Student: What are we working with?

Tutor: The target is a cupin type-2 domain-containing protein, possibly just one domain of it: MPVIRSTEARVTETPNAVMTTYASPTQGGTDTVLWRVDMPPAVSGPLHAIDTEQIWTVIAGALTVTIDNDQSTATAGDTLILPANTPRQLHSHPESGFSAIATSPTPSHAYIPASDPKSQSPQTTPPWIA

The starting design is a helical minibinder of 76 residues: QKSIEEAFDFFEDFVLNDDTEEEFEKNKKKIEKVLNIIFNFFQEMEGKKLSKRESYIKSLFYRYVEKRGLYYLFYV

Predicted structure:
């Protein structure tokens, strides 16, 4: 039984968020990924999709998720189920931002849905899930 | 409009004149922020007609993003 120490966590920073990977195929050899998302206050992330379902449990702050023009708000203690192949946009709370623990099965790929073939993104595994 | 034009100018100049690993790492946070601004602009423009400059920048942007493996900047 492997134990992955907190000092081994892999950190990926983007303009939208900081992702901290606790376990993944390349970090502990697991088929299920576990990571943390920290999103600073007043950020609207991009519209994107993932080919697997994700479960996110909010541990601090609050966020709003937009899917098909519907918005749902989650605060600390709440759990989100983000459906596969469904474009979503995340909005962090304007004062608090949010932190969440997230999980996904693997393999898992992200993409940018687009109508213009020139801007069509490939489906790739984000570094924090890999 | 003026903020997006500054982002276009910075991006184009960097890609054409300064695109090395050393310069990318030296300016990483600024470049990533500029890429995010440009990405958001084109996402807002989805389905709308682009100017000649905007069409040129869009093509250069997505080629650069793909070349450098930077699509992850636009996920959460």
């Amino acid at each position: 039984m492997p134990v992955i120490r907190s000092t081994e966590a892999r950190v990926t920073e983007t303009p939208n968020a900081v992702m901290t990977t606790y376990a993944s195929p390349t970090q502990g050899g697991t088929d299920t990924v576990l990571w943390r998302v920290d999103m600073p206050p007043a950020v609207s992330g991009p519209l994107h999709a993932i080919d697997t379902e994700q479960i996110w449990t909010v541990i601090a702050g609050a966020l709003t998720v937009t899917i098909d023009n519907d918005q749902s708000t989650a605060t600390a203690g709440d759990t989100l189920i983000l459906p596969a192949n469904t474009p979503r946009q995340l909005h962090s709370h304007p004062e608090s931002g949010f932190s969440a623990i997230a999980t996904s099965p693997t393999p898992s790929h992200a993409y940018i849905p687009a109508s213009d073939p020139k801007s069509q993104s490939p489906q790739t595994t984000p570094p924090w899930i890999a | 409009q003026k903020s997006i034009e500054e982002a276009f100018d910075f991006f184009e100049d960097f890609v054409l004149n300064d695109d090395t690993e050393e310069e990318f790492e030296k300016n990483k946070k600024k470049i990533e922020k500029v890429l995010n601004i440009i990405f958001n602009f084109f996402q807002e423009m989805e389905g709308k007609k682009l100017s000649k400059r905007e069409s040129y920048i869009k093509s250069l942007f997505y080629r650069y993003v793909e070349k450098r493996g930077l699509y992850y900047l636009f996920y959460v």

Every structure and every shift in binding discussed here is computed, with no measurement to confirm it.

Student: Where does the binder sit?

Tutor: Mostly on the target's loops. Binder helix 2 runs past target Glu13, Pro15, Pro46 and Leu47, and the loop after it reaches target Ser115. Helix 4 and the binder's tail lie against target Thr14, His48, Ile112, Pro122 and Trp128. Each swap is made in the binder and compared with the baseline, the best design so far.

Student: Does Phe74Ile raise binding?

Tutor: No, it is predicted to lower it sharply. Phe74, in helix 4, only grazes target Asn16, Pro46, His48 and Ile112, yet with Ile the binder cannot be placed with confidence. Such light contacts don't explain the loss. Perhaps the flat ring supports the binder's local shape in a way that a branched side chain cannot.

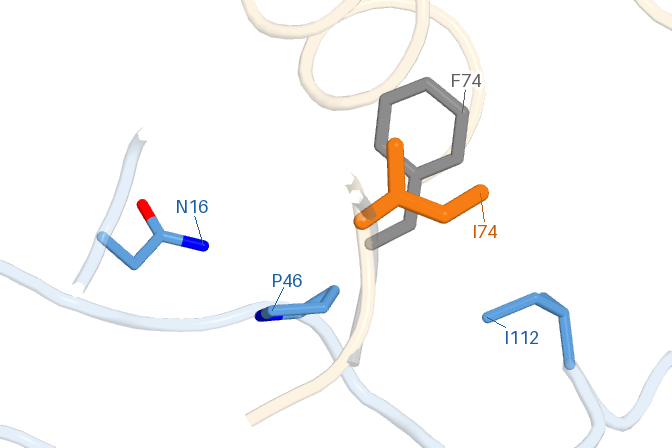
Phe74Ile near target Asn16, Pro46 and Ile112, with the old side chain in gray, the new one in orange and target residues in blue. Here and below, any dashes link polar atoms that lie close in one sampled model; the text follows the consensus of the predictions, so the two can differ.

Student: If the baseline acquired Tyr72Met, which way would binding move?

Tutor: Downward, by the prediction. Tyr72, also in helix 4, rests against target Thr12, Thr14, Pro127 and Trp128. Aromatic rings pack well against proline and tryptophan, and flexible Met may be a poor substitute. The variant's placement is uncertain, so its contacts can't be read.

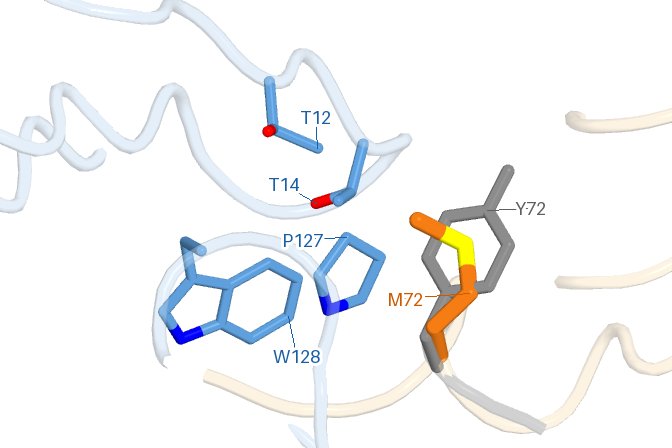
Tyr72Met with target Thr12, Thr14, Pro127 and Trp128.

Student: What's the verdict on Val76Tyr?

Tutor: Very unfavorable: much weaker predicted binding. Val76, the last residue, fits against target His48 and Leu90 and hydrogen-bonds to His48 through its backbone. With Tyr, no reliable binding arrangement emerges. I would infer that the ring is too large for that recess.

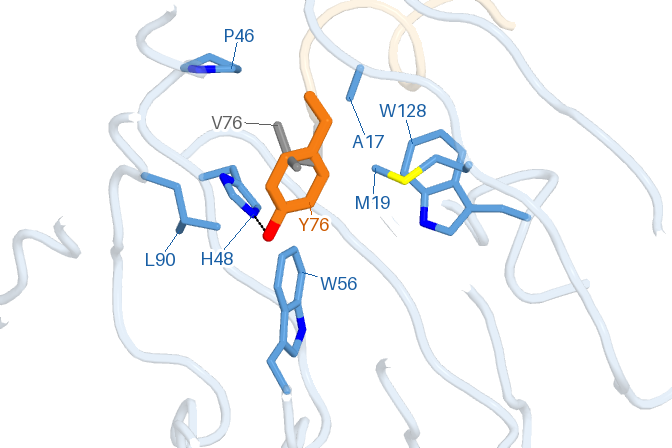
Val76Tyr among target residues including His48, Leu90 and Trp128.

Student: Is binding lower or higher after Lys29Arg?

Tutor: Neither; it is computed to be essentially the same. Lys29, in helix 2, forms a salt bridge with target Glu13, whereas Arg keeps the charge but finds no lasting partner. That bridge seems to contribute little, as is common where water competes for the charges. Lys stays.

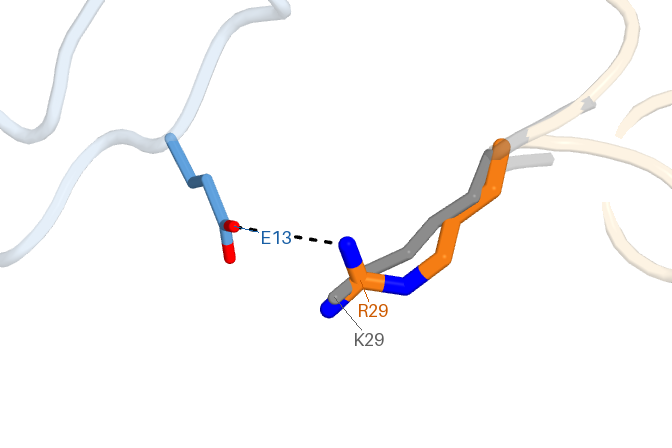
Lys29Arg beside target Glu13.

Student: I need a binder at least as good as the baseline. Does Lys58Glu clear that bar?

Tutor: Yes, it is predicted to match it, though it isn't adopted. Lys58, in helix 3, just brushes target Ser119, and Glu makes no persistent contact. Tolerating a charge reversal suggests that this position is peripheral in the present design.

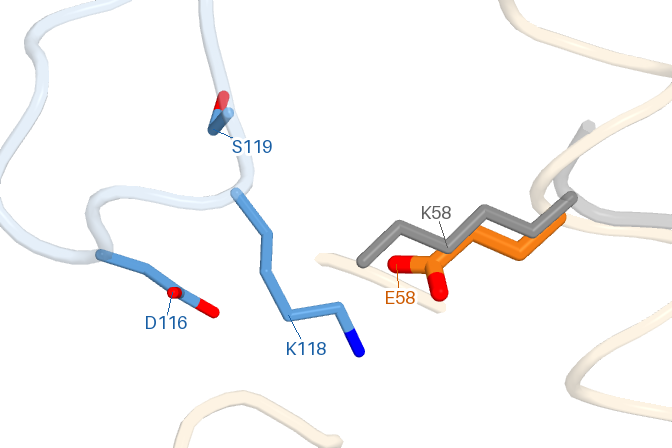
Lys58Glu near target Asp116, Lys118 and Ser119.

Student: How does Glu46Leu change affinity?

Tutor: It probably lowers it, the prediction says. Glu46, in the loop after helix 2, hydrogen-bonds to both the side chain and backbone of target Ser115. Leu cannot, and disengages. Binder Gln43 also loses target Leu47, and new packing elsewhere, such as binder Glu66 against target Pro122, apparently fails to compensate.

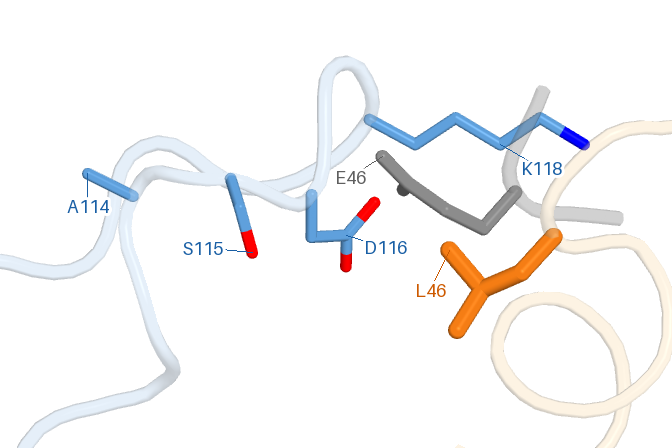
Glu46Leu by target Ala114, Ser115 and Asp116.

Student: Say whether Phe39Leu raises binding.

Tutor: It doesn't; predicted binding is flat. Leu covers the same nonpolar patch from helix 2 as Phe does, target Pro46 and Ile112. Binder Asn36 and Lys58 gain hydrogen bonds to target Asn16 and Ser119 respectively, while binder Leu73 loses its backbone bond to Asn16. These may cancel out. The starting design remains the baseline.

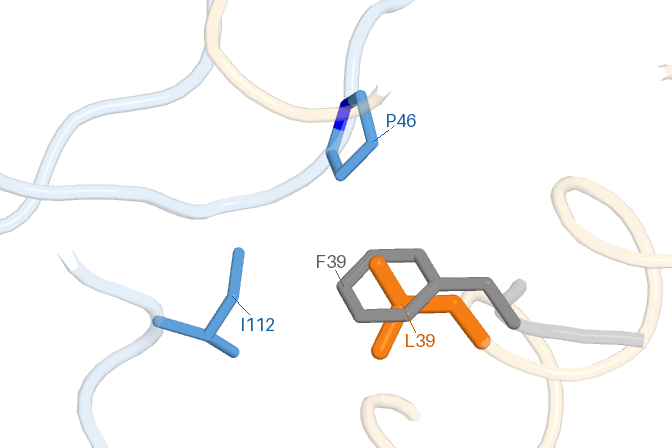
Phe39Leu against target Pro46 and Ile112.

Student: Suppose the baseline takes on Asn36Val. Where does binding go?

Tutor: Upward, in the prediction, and this becomes the baseline. Both side chains lie against target Pro15 from helix 2, and the only other change is that binder Tyr72 leaves target Thr12. The gain may come from a better chemical match: Val puts a nonpolar surface against the proline ring, where Asn's amide would give up water for little return.

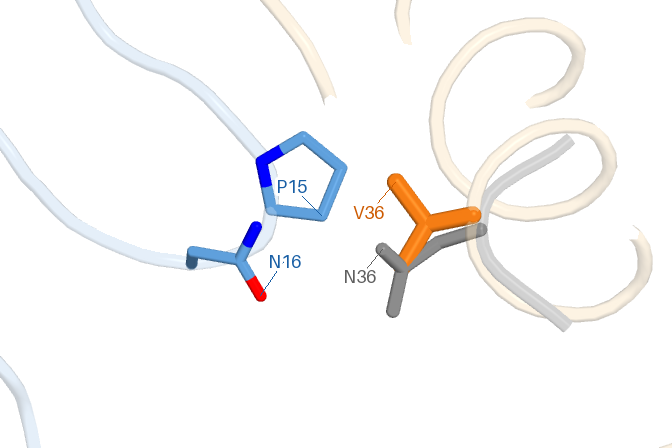
Asn36Val beside target Pro15 and Asn16.

Student: And the verdict on Glu46Asp?

Tutor: Indifferent: no real change is expected, so Glu stays. Glu hydrogen-bonds to target Ser115 in this baseline, and the shorter Asp does too, reaching its backbone as well. Binder Tyr75 adds contacts with target Thr124 and Pro126, to no evident benefit. Together with the Leu result, this suggests that a hydrogen-bond acceptor matters more than its length.

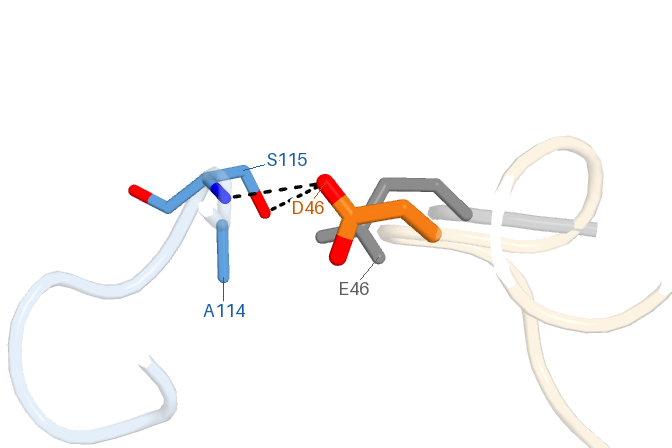
Glu46Asp by target Ala114 and Ser115.

Student: After Gln43Leu, is binding higher or lower?

Tutor: Lower, as modelled. Gln43, in helix 2, leans on target Leu47 and hydrogen-bonds to its backbone. Leu keeps neither contact, and binder Val76 also loses its packing against target His48. Binder Tyr71 and Phe74 gain target Ile112, but that seems a poor trade for satisfying a backbone polar group.

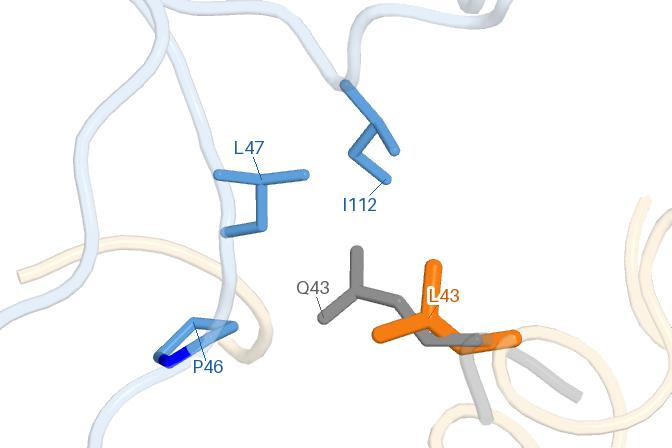
Gln43Leu near target Pro46, Leu47 and Ile112.

Student: Would Asn40Met be at least as good as the baseline?

Tutor: Yes, it is predicted to surpass it. Asn40, in helix 2, hardly reaches target Pro46, while the longer Met lies along Ser44, Gly45 and Pro46. Glycine leaves that loop's surface open, which plausibly suits a flexible nonpolar chain. Binder Phe74 also settles against Pro46, and binder Tyr75 gains a backbone hydrogen bond to target Asn16. The baseline is now Asn36Val/Asn40Met.

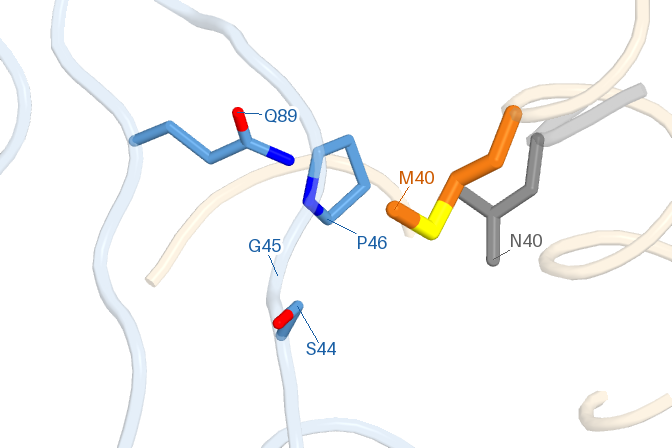
Asn40Met along target Ser44, Gly45 and Pro46.

Student: What does Phe74Tyr do to affinity?

Tutor: The expected affinity drops steeply. The ring still meets target Pro46, but the binder's tail rearranges. Leu73 and Tyr75 lose backbone hydrogen bonds to target Asn16, Tyr75 bonds to target His48 instead, and Val76 shifts from Asn16 to target Ala17. The added hydroxyl may have no room or no partner, though the contacts don't show that directly.

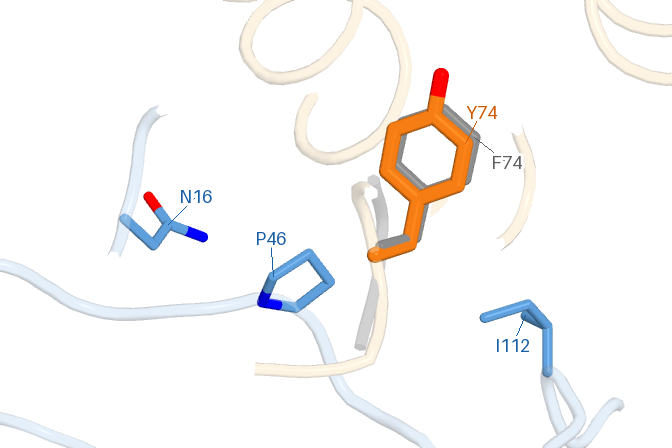
Phe74Tyr near target Asn16, Pro46 and Ile112.

Student: Does Lys33Arg strengthen binding?

Tutor: It doesn't; the prediction is level. In helix 2, Lys and Arg alike only skim target Pro15, which offers no charge to pair with.

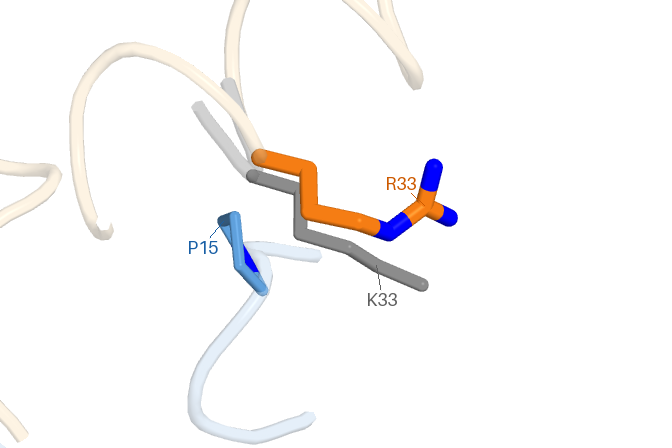
Lys33Arg near target Pro15.

Student: If the baseline had Lys33Asn instead, which way would binding move?

Tutor: Probably nowhere, by the computation. Asn rests more closely on target Pro15 than Lys does, but an added contact need not mean added strength. Position 33 appears indifferent to length and charge among these polar residues, and Lys is kept.

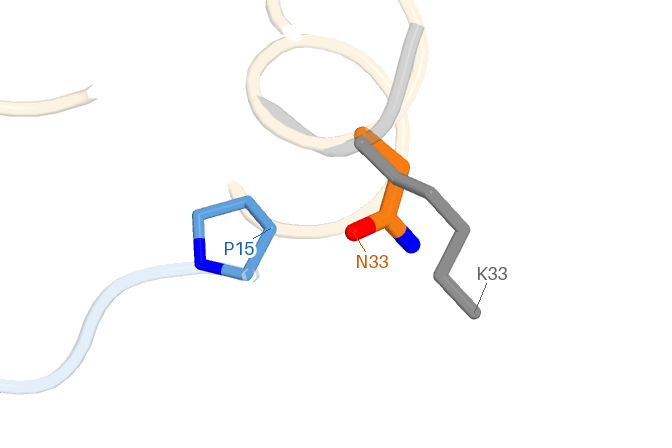
Lys33Asn near target Pro15.

Student: What's the verdict on Phe74Ala?

Tutor: Unfavorable: weaker predicted binding. Ala still touches target Pro46 and adds Ile112, but binder Phe39 loses Pro46, and the tail's backbone bonds to target Asn16 go. The drop is milder than with Ile or Tyr, though Ile was compared with an earlier baseline. One reading is a space shaped for Phe, where a gap costs less than a misfit.

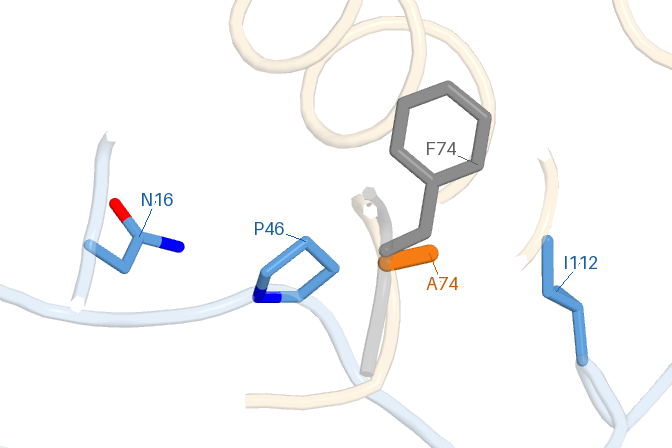
Phe74Ala near target Asn16, Pro46 and Ile112.

Student: Is binding lower or higher with Tyr71Phe?

Tutor: Neither; it is modelled as about equal, and Tyr stays. Either ring packs from helix 4 against target Ser121 and Pro122, so the hydroxyl seems dispensable. The tail loses the same bonds to target Asn16 as with Phe74Tyr and Phe74Ala, here without penalty. Losing those bonds is therefore unlikely to explain those results by itself.

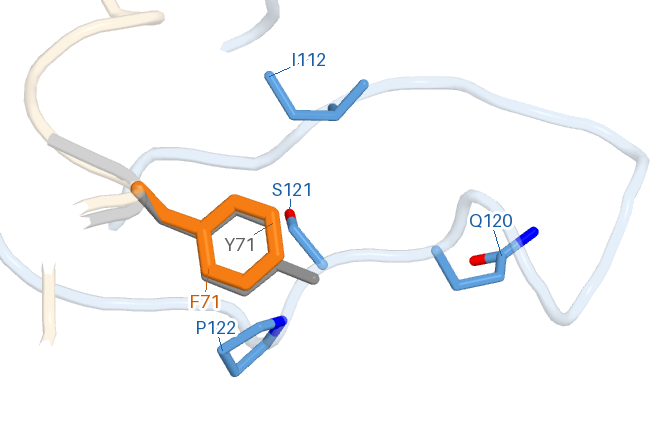
Tyr71Phe by target Ser121 and Pro122.

Student: Does Val36Phe at least hold the baseline's level?

Tutor: No, it is predicted to fall short. Phe reaches beyond target Pro15 to Asn16 and Pro46, but binder Phe74 loses Pro46 and binder Tyr75 loses its bond to Asn16. Binder Lys29 pairs with target Glu13, which doesn't make up the difference. The larger ring probably crowds its neighbors, so this position seems to want something both nonpolar and compact.

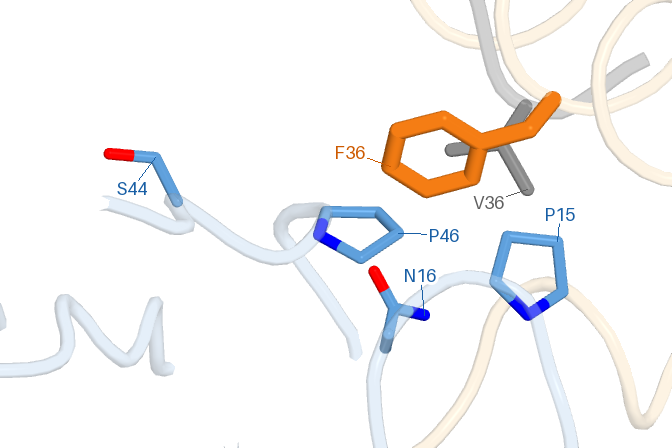
Val36Phe with target Pro15, Asn16 and Pro46.

Student: How does Phe39Leu change affinity on the present baseline?

Tutor: It raises the predicted affinity, and the swap is kept. Leu again covers target Pro46 and Ile112, but now binder Val36 gains Pro46 and binder Phe74 gains Ile112. The tail gives up some contact with target Asn16 and His48. This swap was neutral in the starting design, so context matters: with Val36 and Met40 nearby, the smaller Leu may let the nonpolar group close more snugly.

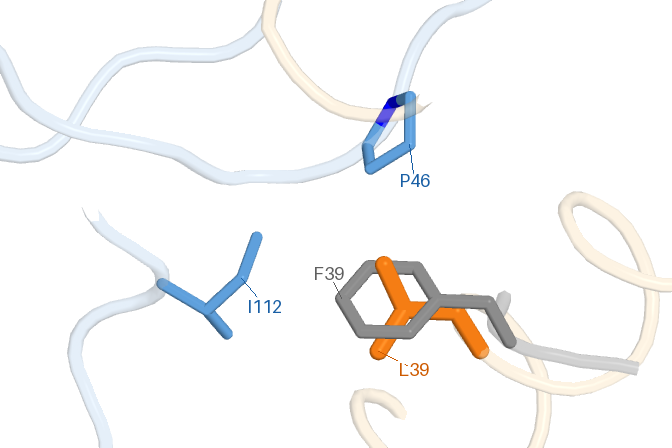
Phe39Leu against target Pro46 and Ile112, in the binder carrying Val36 and Met40.

Student: Which design comes out best overall?

Tutor: Asn36Val/Phe39Leu/Asn40Met, with a confidently modelled interface and far better predicted binding than the start. Its sequence is: QKSIEEAFDFFEDFVLNDDTEEEFEKNKKKIEKVLVIILMFFQEMEGKKLSKRESYIKSLFYRYVEKRGLYYLFYV

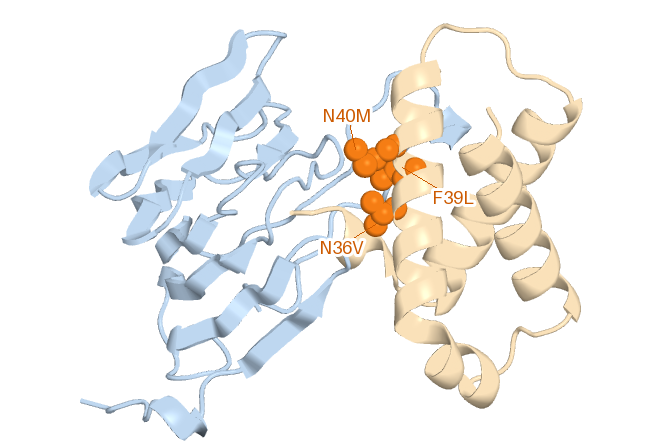
The final complex, with the target in pale blue, the binder in pale orange and the side chains that differ from the start as orange spheres.

Student: So what does this target want from a binder?

Tutor: The predictions favor a close-fitting nonpolar face on helix 2. That means compact Val36 against target Pro15 and Pro46, long Met40 along target Ser44 to Pro46, and, in their company, Leu39 against target Pro46 and Ile112. Beside that face they favor hydrogen-bonding side chains: Gln43 for the backbone of target Leu47, and Glu or Asp at binder position 46 for target Ser115.

At the binder's end they favor aromatic Tyr72 against target Pro127 and Trp128, Phe at 74 and small Val at 76, with either Tyr or Phe at 71. Binder Tyr75 packs broadly between target His48, Ile112 and Trp128, but no swap probes it. Binder positions 29, 33 and 58 tolerate the swaps tried, although Lys58 pairs with target Asp116 in the final model and may matter more there.

The changes to avoid, on these predictions, are bulky rings at binder positions 36 and 76, Leu in place of the polar groups at 43 and 46, Met at 72, and Ile, Tyr or Ala at 74.